Mutating a minibinder against a Glutamicibacter SRPBCC protein

The target is an SRPBCC domain-containing protein from Glutamicibacter.

Target sequence: MTRIDTTERMLNAVPERVYEALTDGAALQAWLPPAGMRAEFLALDPRPGGSFHMILHYPPGQAGLGKSTATTDEVVGHYTELVPHERVVLDVHFVNPDGSHTEAMTMSFDIALAANGTLVNFSAENPPASISASDHHVGMSQSLEQLAEYLIAQAERERG

Starting binder: NEESADERERRELQRQMIEMLERMLRKMREKGGTDPNVIEFVEYQLEKVRQGKLPGAYFFMLLILAAQ

Structure prediction before any mutation:
């Protein structure tokens, strides 16, 4: 039995901008990393079968976090479906310290124009069993909040 | 001119994040064997959330789980 966790949020941005935020490297680097981390893409090819390969770098000022080798975390996957301005699907997994990969989790973003904005549905299929559905929902909802704030800030910069 | 619905939702998410991170820290400390750098990073994120800053909780949580 495969668990599917889902959340949604109305965004103050047109579908084209939402789609761009999910596929453009500069956009992803601006909103996706945790506070204090920086994203580096070794591969980012937003087309069916295209690679998604991201390195997350810990902040340099963290005592102990950068003391061993380069302190990083790694997300590996690929895009499986892209429908411009409507849908983005990725299969991703994380690389464990021993070099093994977690099972793939399928992340789906559905984008639909609505009367008062753009509705984005974020679904995750087969999330790690160690995270509860309620905790995962909180994290997924926080990610959409970060996206929403990015899109608002982007629109403000373009106006002036 | 009071708090908007979006601001209220953000504050509720902040509260839920704090509770989640505190619970994660308790479990890591009780279980043992977690890389000290991971524990320190969770503590760092918790401090940021308490200060009202947005954490990258989703990818952060998945990275922590992958390290388990």
């Amino acid at each position: 039995m495969t668990r599917i966790d889902t959340t949604e949020r109305m965004l103050n941005a047109v579908p084209e901008r939402v789609y761009e935020a999910l596929t453009d490297g500069a956009a992803l680097q601006a909103w996706l990393p945790p506070a204090g981390m920086r994203a580096e893409f070794l591969a980012l090819d937003p087309r069916p079968g295209g690679s998604f390969h991201m390195i997350l770098h810990y902040p340099p000022g963290q005592a102990g976090l950068g003391k061993s080798t380069a302190t990083t975390d790694e997300v590996v996957g690929h895009y499986t479906e892209l429908v411009p301005h409507e849908r983005v699907v990725l299969d991703v997994h994380f690389v464990n310290p021993d070099g093994s990969h977690t099972e793939a989790m399928t992340m789906s973003f559905d984008i639909a124009l609505a009367a008062n904005g753009t509705l984005v549905n974020f679904s995750a299929e087969n999330p790690p069993a160690s995270i509860s559905a309620s905790d995962h929902h909180v994290g997924m909802s926080q990610s959409l909040e970060q996206l929403a704030e990015y899109l608002i800030a982007q629109a403000e910069r373009e106006r002036g | 001119n009071e708090e908007s619905a979006d601001e209220r939702e953000r504050r509720e998410l902040q509260r839920q994040m704090i509770e989640m991170l505190e619970r994660m820290l308790r479990k890591m400390r009780e279980k043992g064997g977690t890389d000290p750098n991971v524990i320190e990073f969770v503590e760092y994120q918790l401090e940021k959330v308490r200060q009202g800053k947005l954490p990258g909780a989703y990818f952060f949580m998945l990275l922590i789980l992958a390290a388990q």

All structures here, and all gains and losses, are computational estimates rather than measurements.

The first variant is F41R/L63V. Binder Phe41, in helix 2, rests against target Pro34, Met37, Tyr58 and Pro59, while binder Leu63, in helix 3, meets target Leu56, Asp73 and Phe94. Predicted affinity decreases sharply, and no reliable pose emerges. Both mutations probably remove hydrophobic packing. The starting design remains the parent, which changes only when a variant outranks it.

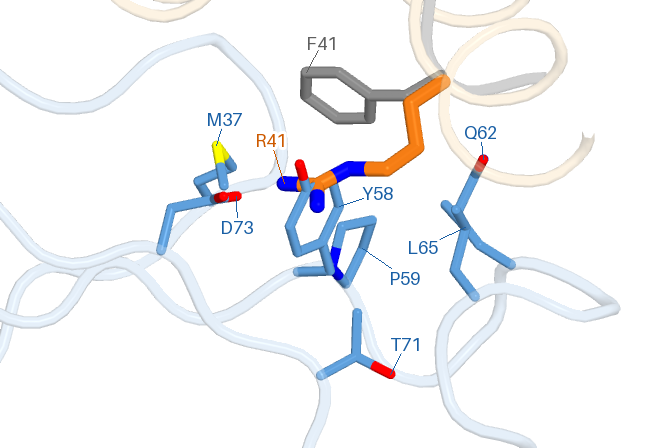
F41R overlaid on the parent's pose, with the old side chain gray, the new one orange, and target residues including Met37, Tyr58 and Pro59 blue. These views use one predicted model apiece and draw its polar contacts as dashes; the description keeps to bonds found in a majority of the models.

Y58W/L62Q alters helix 3, where binder Tyr58 touches target Met107, Phe122 and the helix around Met140, and binder Leu62 touches target Phe94 and Pro128. The pair is predicted to be advantageous and becomes the parent. In a shifted pose, binder Trp58 forms a backbone hydrogen bond with target Leu32 and enters a pocket including Met54, Val75, Val92 and Phe94. Binder Gln62 hydrogen-bonds to target Tyr58 and Asp73. A large ring among nonpolar residues and an amide beside polar ones both seem well matched, though neither can be credited alone.

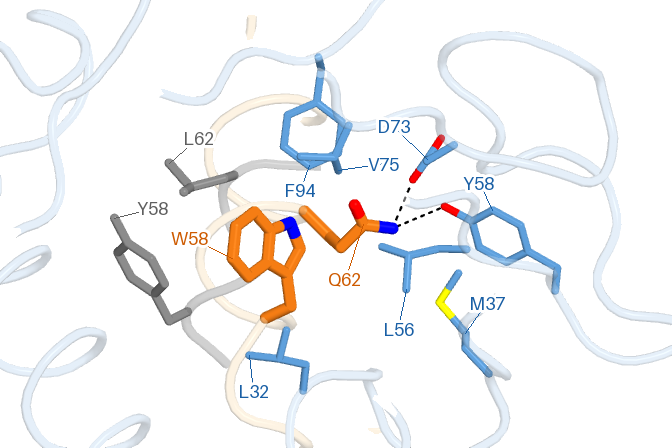
Y58W/L62Q, with the old binder overlaid on the new pose, near target Leu32, Tyr58, Asp73 and Phe94.

G56I adds a branched side chain to the binder loop, where glycine only grazes target Trp31 through Ala35, Gln142 and Gln146. The variant ranks worse. The isoleucine backbone bonds to target Gln146, but the binder moves and its Leu54, Pro55 and Ala57 lose contacts, suggesting little room for bulk.

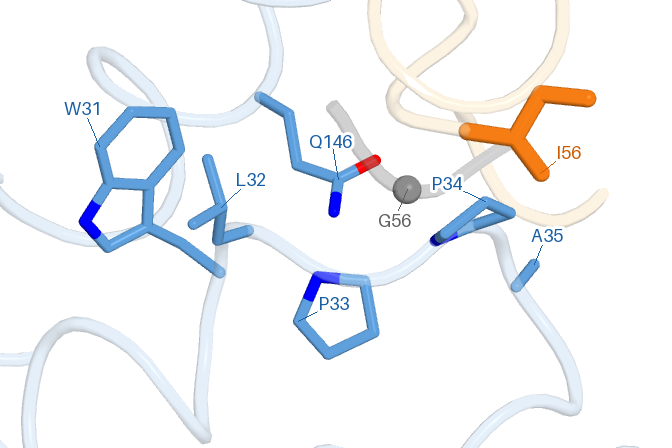
G56I beside target Trp31, Pro33 and Gln146.

In Q45M/F59W, binder Gln45 originally hydrogen-bonds to the target's Ala35 backbone, and binder Phe59 leans on target Pro34. A large predicted loss follows, with no dependable pose. Methionine cannot donate that hydrogen bond, and tryptophan may be too large.

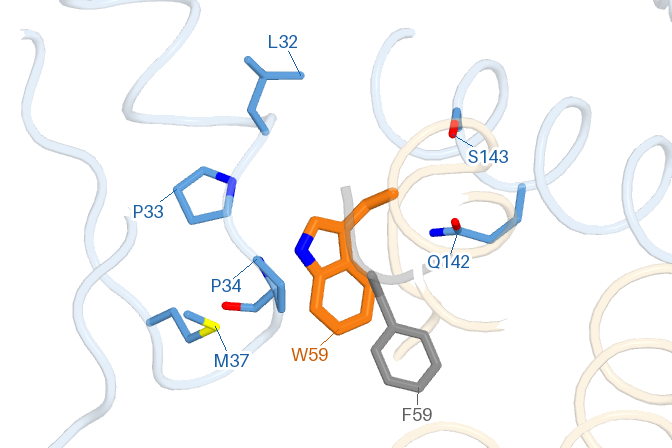
F59W overlaid on the parent's pose near target Leu32, Pro34 and Met37.

R10Q/Q45I replaces binder Arg10, which forms salt bridges from helix 1 to target Glu145 and Glu149, along with the same Gln45. This is predicted to be very damaging, and the binder cannot be placed with confidence. Losing charge pairing, the bond to target Ala35, or both could be responsible.

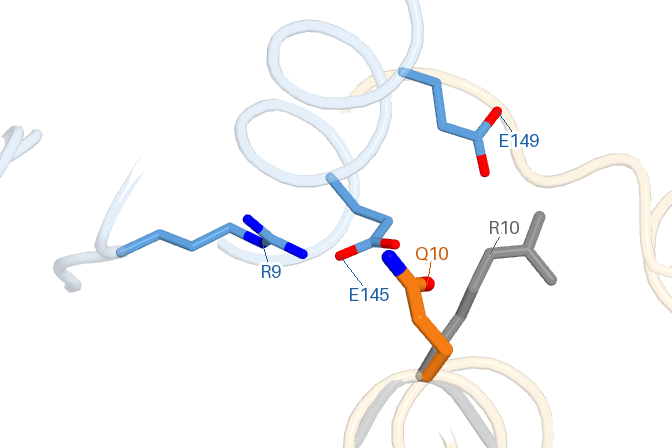
R10Q overlaid on the parent's pose near target Arg9, Glu145 and Glu149.

F60D puts an acid in helix 3, where binder Phe60 contacts target Ile131 and Gly139. Predicted affinity decreases. The aspartate only brushes target Phe94, and the shifted binder loses its backbone bonds to target Leu32. A charge probably suits these largely nonpolar surroundings poorly.

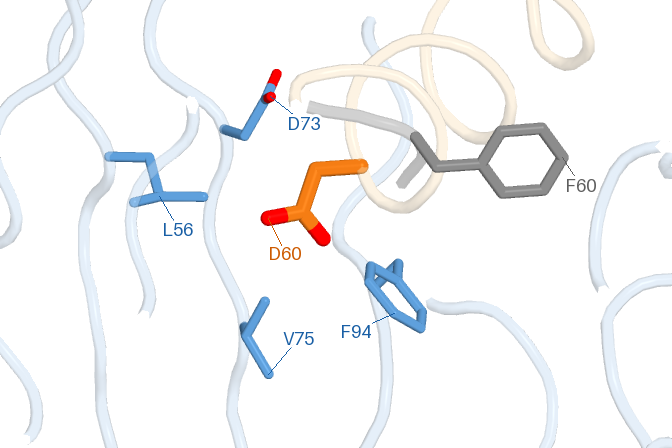
F60D, with the old binder overlaid on the new pose, near target Asp73, Val75 and Phe94.

W58P replaces the binder tryptophan that fills the hydrophobic pocket and bonds to target Leu32. It ranks far worse and yields no credible pose. Proline has neither a large aromatic ring nor a backbone NH, so both packing and hydrogen bonding may suffer.

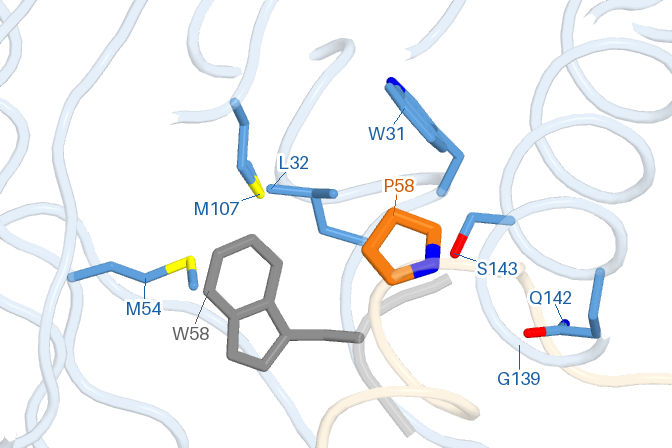
W58P overlaid on the parent's pose near target Leu32, Met54 and Met107.

M17L/Y44Q changes binder Met17, which lies in helix 1 against target Val138 and Gln142, and binder Tyr44, which skims target Ala35 and Gln62 from helix 2. The predicted gain is large, and both mutations are carried forward. Leucine keeps methionine's partners, and glutamine remains peripheral. However, the pose shifts: binder Asp35 and Asn37 hydrogen-bond to target Thr71, and binder Val38 meets target Tyr58. The benefit may come from this reseating, despite some lost contacts.

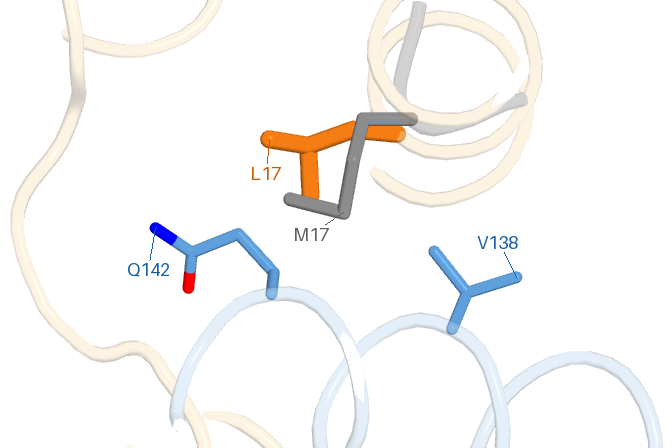
M17L beside target Val138 and Gln142.

G56Y/A66N enlarges two small residues. Binder Gly56 bonds through its backbone to target Gln142, while binder Ala66, near the end of helix 3, does so to target Ser130 and touches Ile131. Predicted affinity decreases steeply, leaving no trustworthy pose. Loop crowding would fit the G56I result, though the asparagine may contribute.

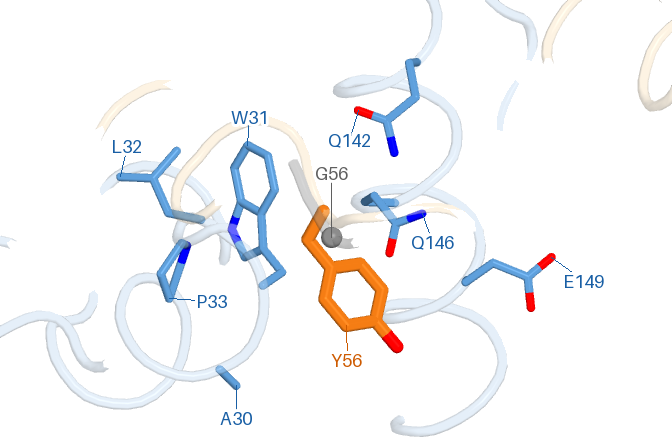
G56Y overlaid on the parent's pose near target Trp31, Gln142 and Gln146.

F41L exchanges the binder ring lying on target Pro34, Met37, Tyr58 and Pro59 for a smaller hydrophobic group. The mutation is predicted to be highly damaging. Leucine leaves that patch, and the displaced binder loses its bonds to target Thr71. Hydrophobicity alone seems insufficient where a broad, flat ring can span several residues.

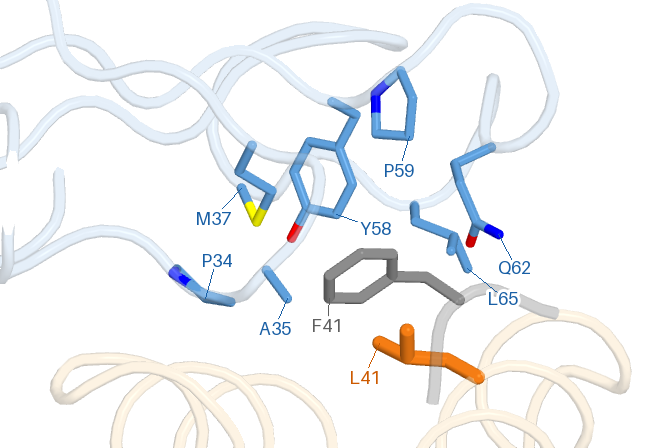
F41L with target Pro34, Met37, Tyr58 and Pro59.

Q45E/A66S alters binder Gln45, bonded to the target's Ala35 backbone, and binder Ala66, next to target Ser130 and Ile131. The variant ranks much worse. Serine keeps the backbone bond to Ser130 but not the Ile131 packing, and glutamate loses the Ala35 bond, probably because a carboxylate cannot donate hydrogen to a carbonyl.

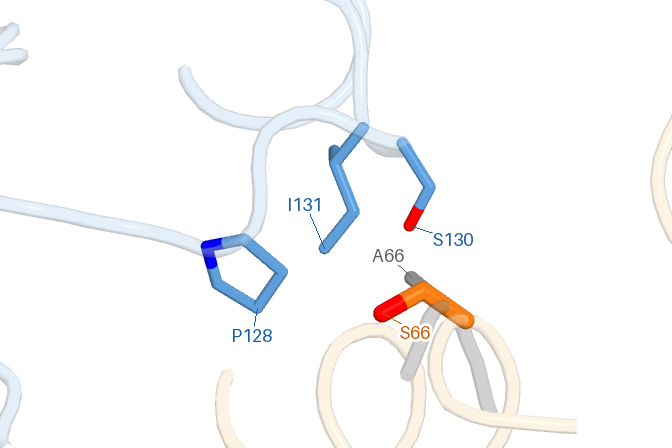
A66S near target Pro128, Ser130 and Ile131.

P55K replaces a binder loop proline that shares a backbone hydrogen bond with target Ala35 and contacts Gln142. The result is a large predicted loss. Lysine touches Ala35 without that bond, and binder Gly56 and Ala57 also lose contacts as the pose moves. Proline's rigidity may hold the loop in shape.

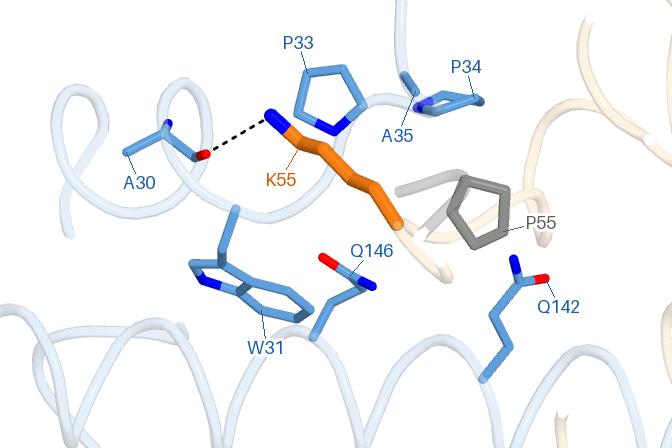
P55K near target Pro33, Ala35 and Gln142.

L65N changes binder Leu65 in helix 3, which hardly reaches target Tyr58. Predicted affinity decreases greatly, and no convincing pose is found. Interface contacts do not explain this; asparagine may destabilize the binder's own helix.

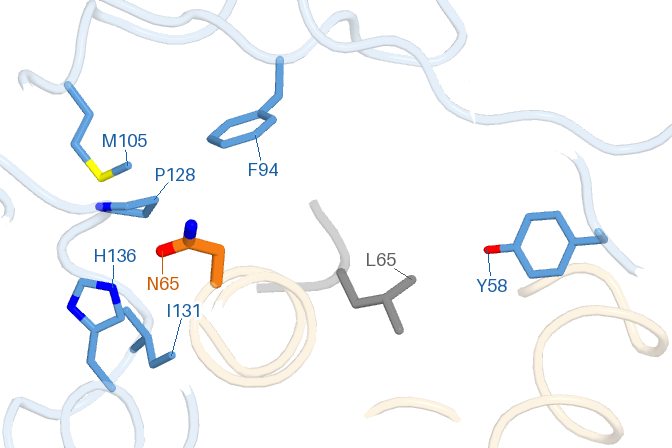
L65N overlaid on the parent's pose near target Tyr58, Phe94 and Ile131.

D6R reverses the charge of binder Asp6, a helix 1 residue with no lasting target contact. The variant ranks better and becomes the parent. Arginine finds no steady partner either, although binder Phe41 gains contact with target Gly36, and binder Pro55 and Gly56 with target Gln146. The effect appears indirect, perhaps through long-range attraction to the acidic target.

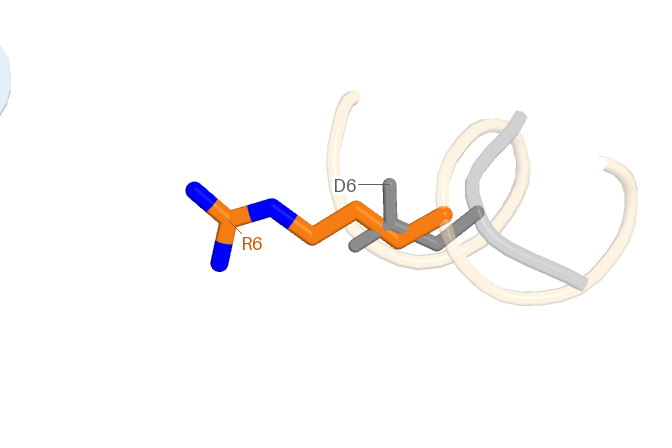
D6R, with no target residue close enough to draw.

P55K/A57G changes binder Pro55, now against target Ala35 and Gln146, and binder Ala57, which nestles among target Trp31, Leu32, Ser143 and Gln146 and bonds to the Pro33 backbone. The pair is predicted to be strongly damaging. Both new residues make only glancing contact in a shifted pose, plausibly because the loop is more flexible and lacks alanine's methyl group.

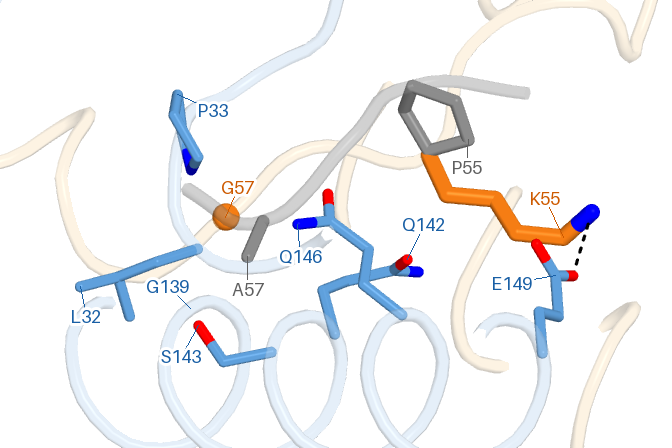
P55K/A57G near target Leu32, Pro33, Ser143 and Gln146.

F41L/P55K combines mutations at the binder ring covering target Met37 and Tyr58 and the binder proline bonded to target Ala35. It ranks far worse. Lysine keeps that bond and adds one to the target's Ala30 backbone, but leucine retains only target Tyr58, and binder Gln45 loses its hydrogen bond. The new contacts apparently cannot offset two mutations that each ranked poorly alone.

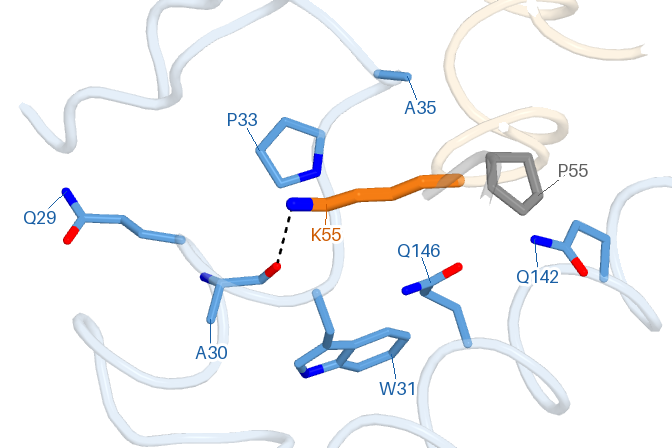
P55K near target Ala30, Trp31, Pro33 and Ala35.

In E9S/A66N, binder Glu9 starts with a salt bridge from helix 1 to target Arg9, and binder Ala66 with a backbone bond to target Ser130. There is a heavy predicted loss. Asparagine preserves the bond and touches target Ile131, while serine has no stable partner. The missing salt bridge may matter, but every variant replacing binder Ala66 also ranks far worse, so the cause is unresolved.

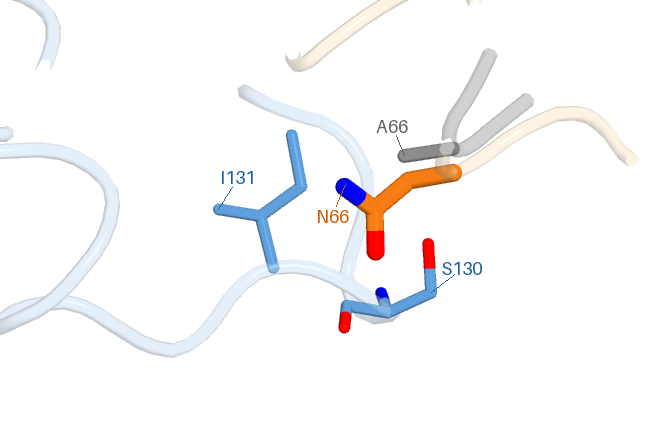
A66N beside target Ser130 and Ile131.

L54F/A67H enlarges binder Leu54, a loop residue grazing target Ala35 and Gln146, and binder Ala67, loosely near target Asn96, Thr102 and Ser130. Predicted affinity decreases markedly. Phenylalanine reaches target Gln142, Glu145 and Glu149, and histidine reaches target Thr102 and Pro128, but binder Ala57 loses its backbone bond to target Pro33. Added contacts at the edge may come at the expense of the loop's fit.

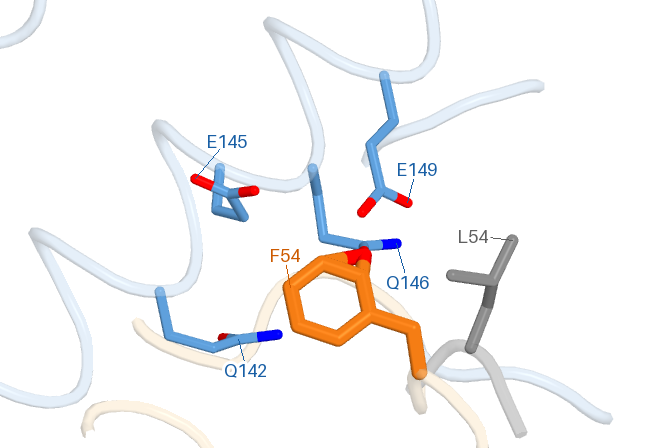
L54F near target Gln142, Glu145 and Glu149.

The best design overall carries D6R/M17L/Y44Q/Y58W/L62Q. It ranks far better than the start, and its interface is predicted with confidence.

Final binder: NEESARERERRELQRQLIEMLERMLRKMREKGGTDPNVIEFVEQQLEKVRQGKLPGAWFFMQLILAAQ

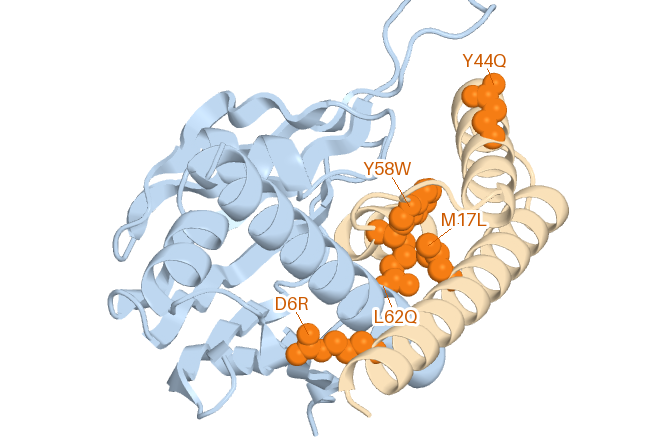
The final complex, with the target pale blue, the binder pale orange and the mutated side chains as orange spheres.

The predictions favor a binder whose helix 3 supplies large hydrophobic side chains. In the final pose, binder Phe60 occupies the pocket around target Leu32, Met54, Val75 and Phe94, binder Phe59 meets target Met107, Phe122 and Met140, and binder Trp58 has moved onto target Pro34 and Gln142. Helix 2 is best served by an aromatic ring at position 41 and, probably, a hydrogen-bond donor at 45. Along helix 1, binder Leu13, Leu17 and Met20 cover the target helix, while binder Glu9, Arg10 and Arg23 pair with target Arg9, Glu145 and Asp135.

The predictions also favor keeping the binder's compact Pro55, Gly56 and Ala57 loop, whose backbone bonds to the target, along with its Leu65 and perhaps Ala66. They disfavor bulk in that loop, an acid at 60, proline at 58, and extra peripheral contacts that disturb the backbone hydrogen bonds.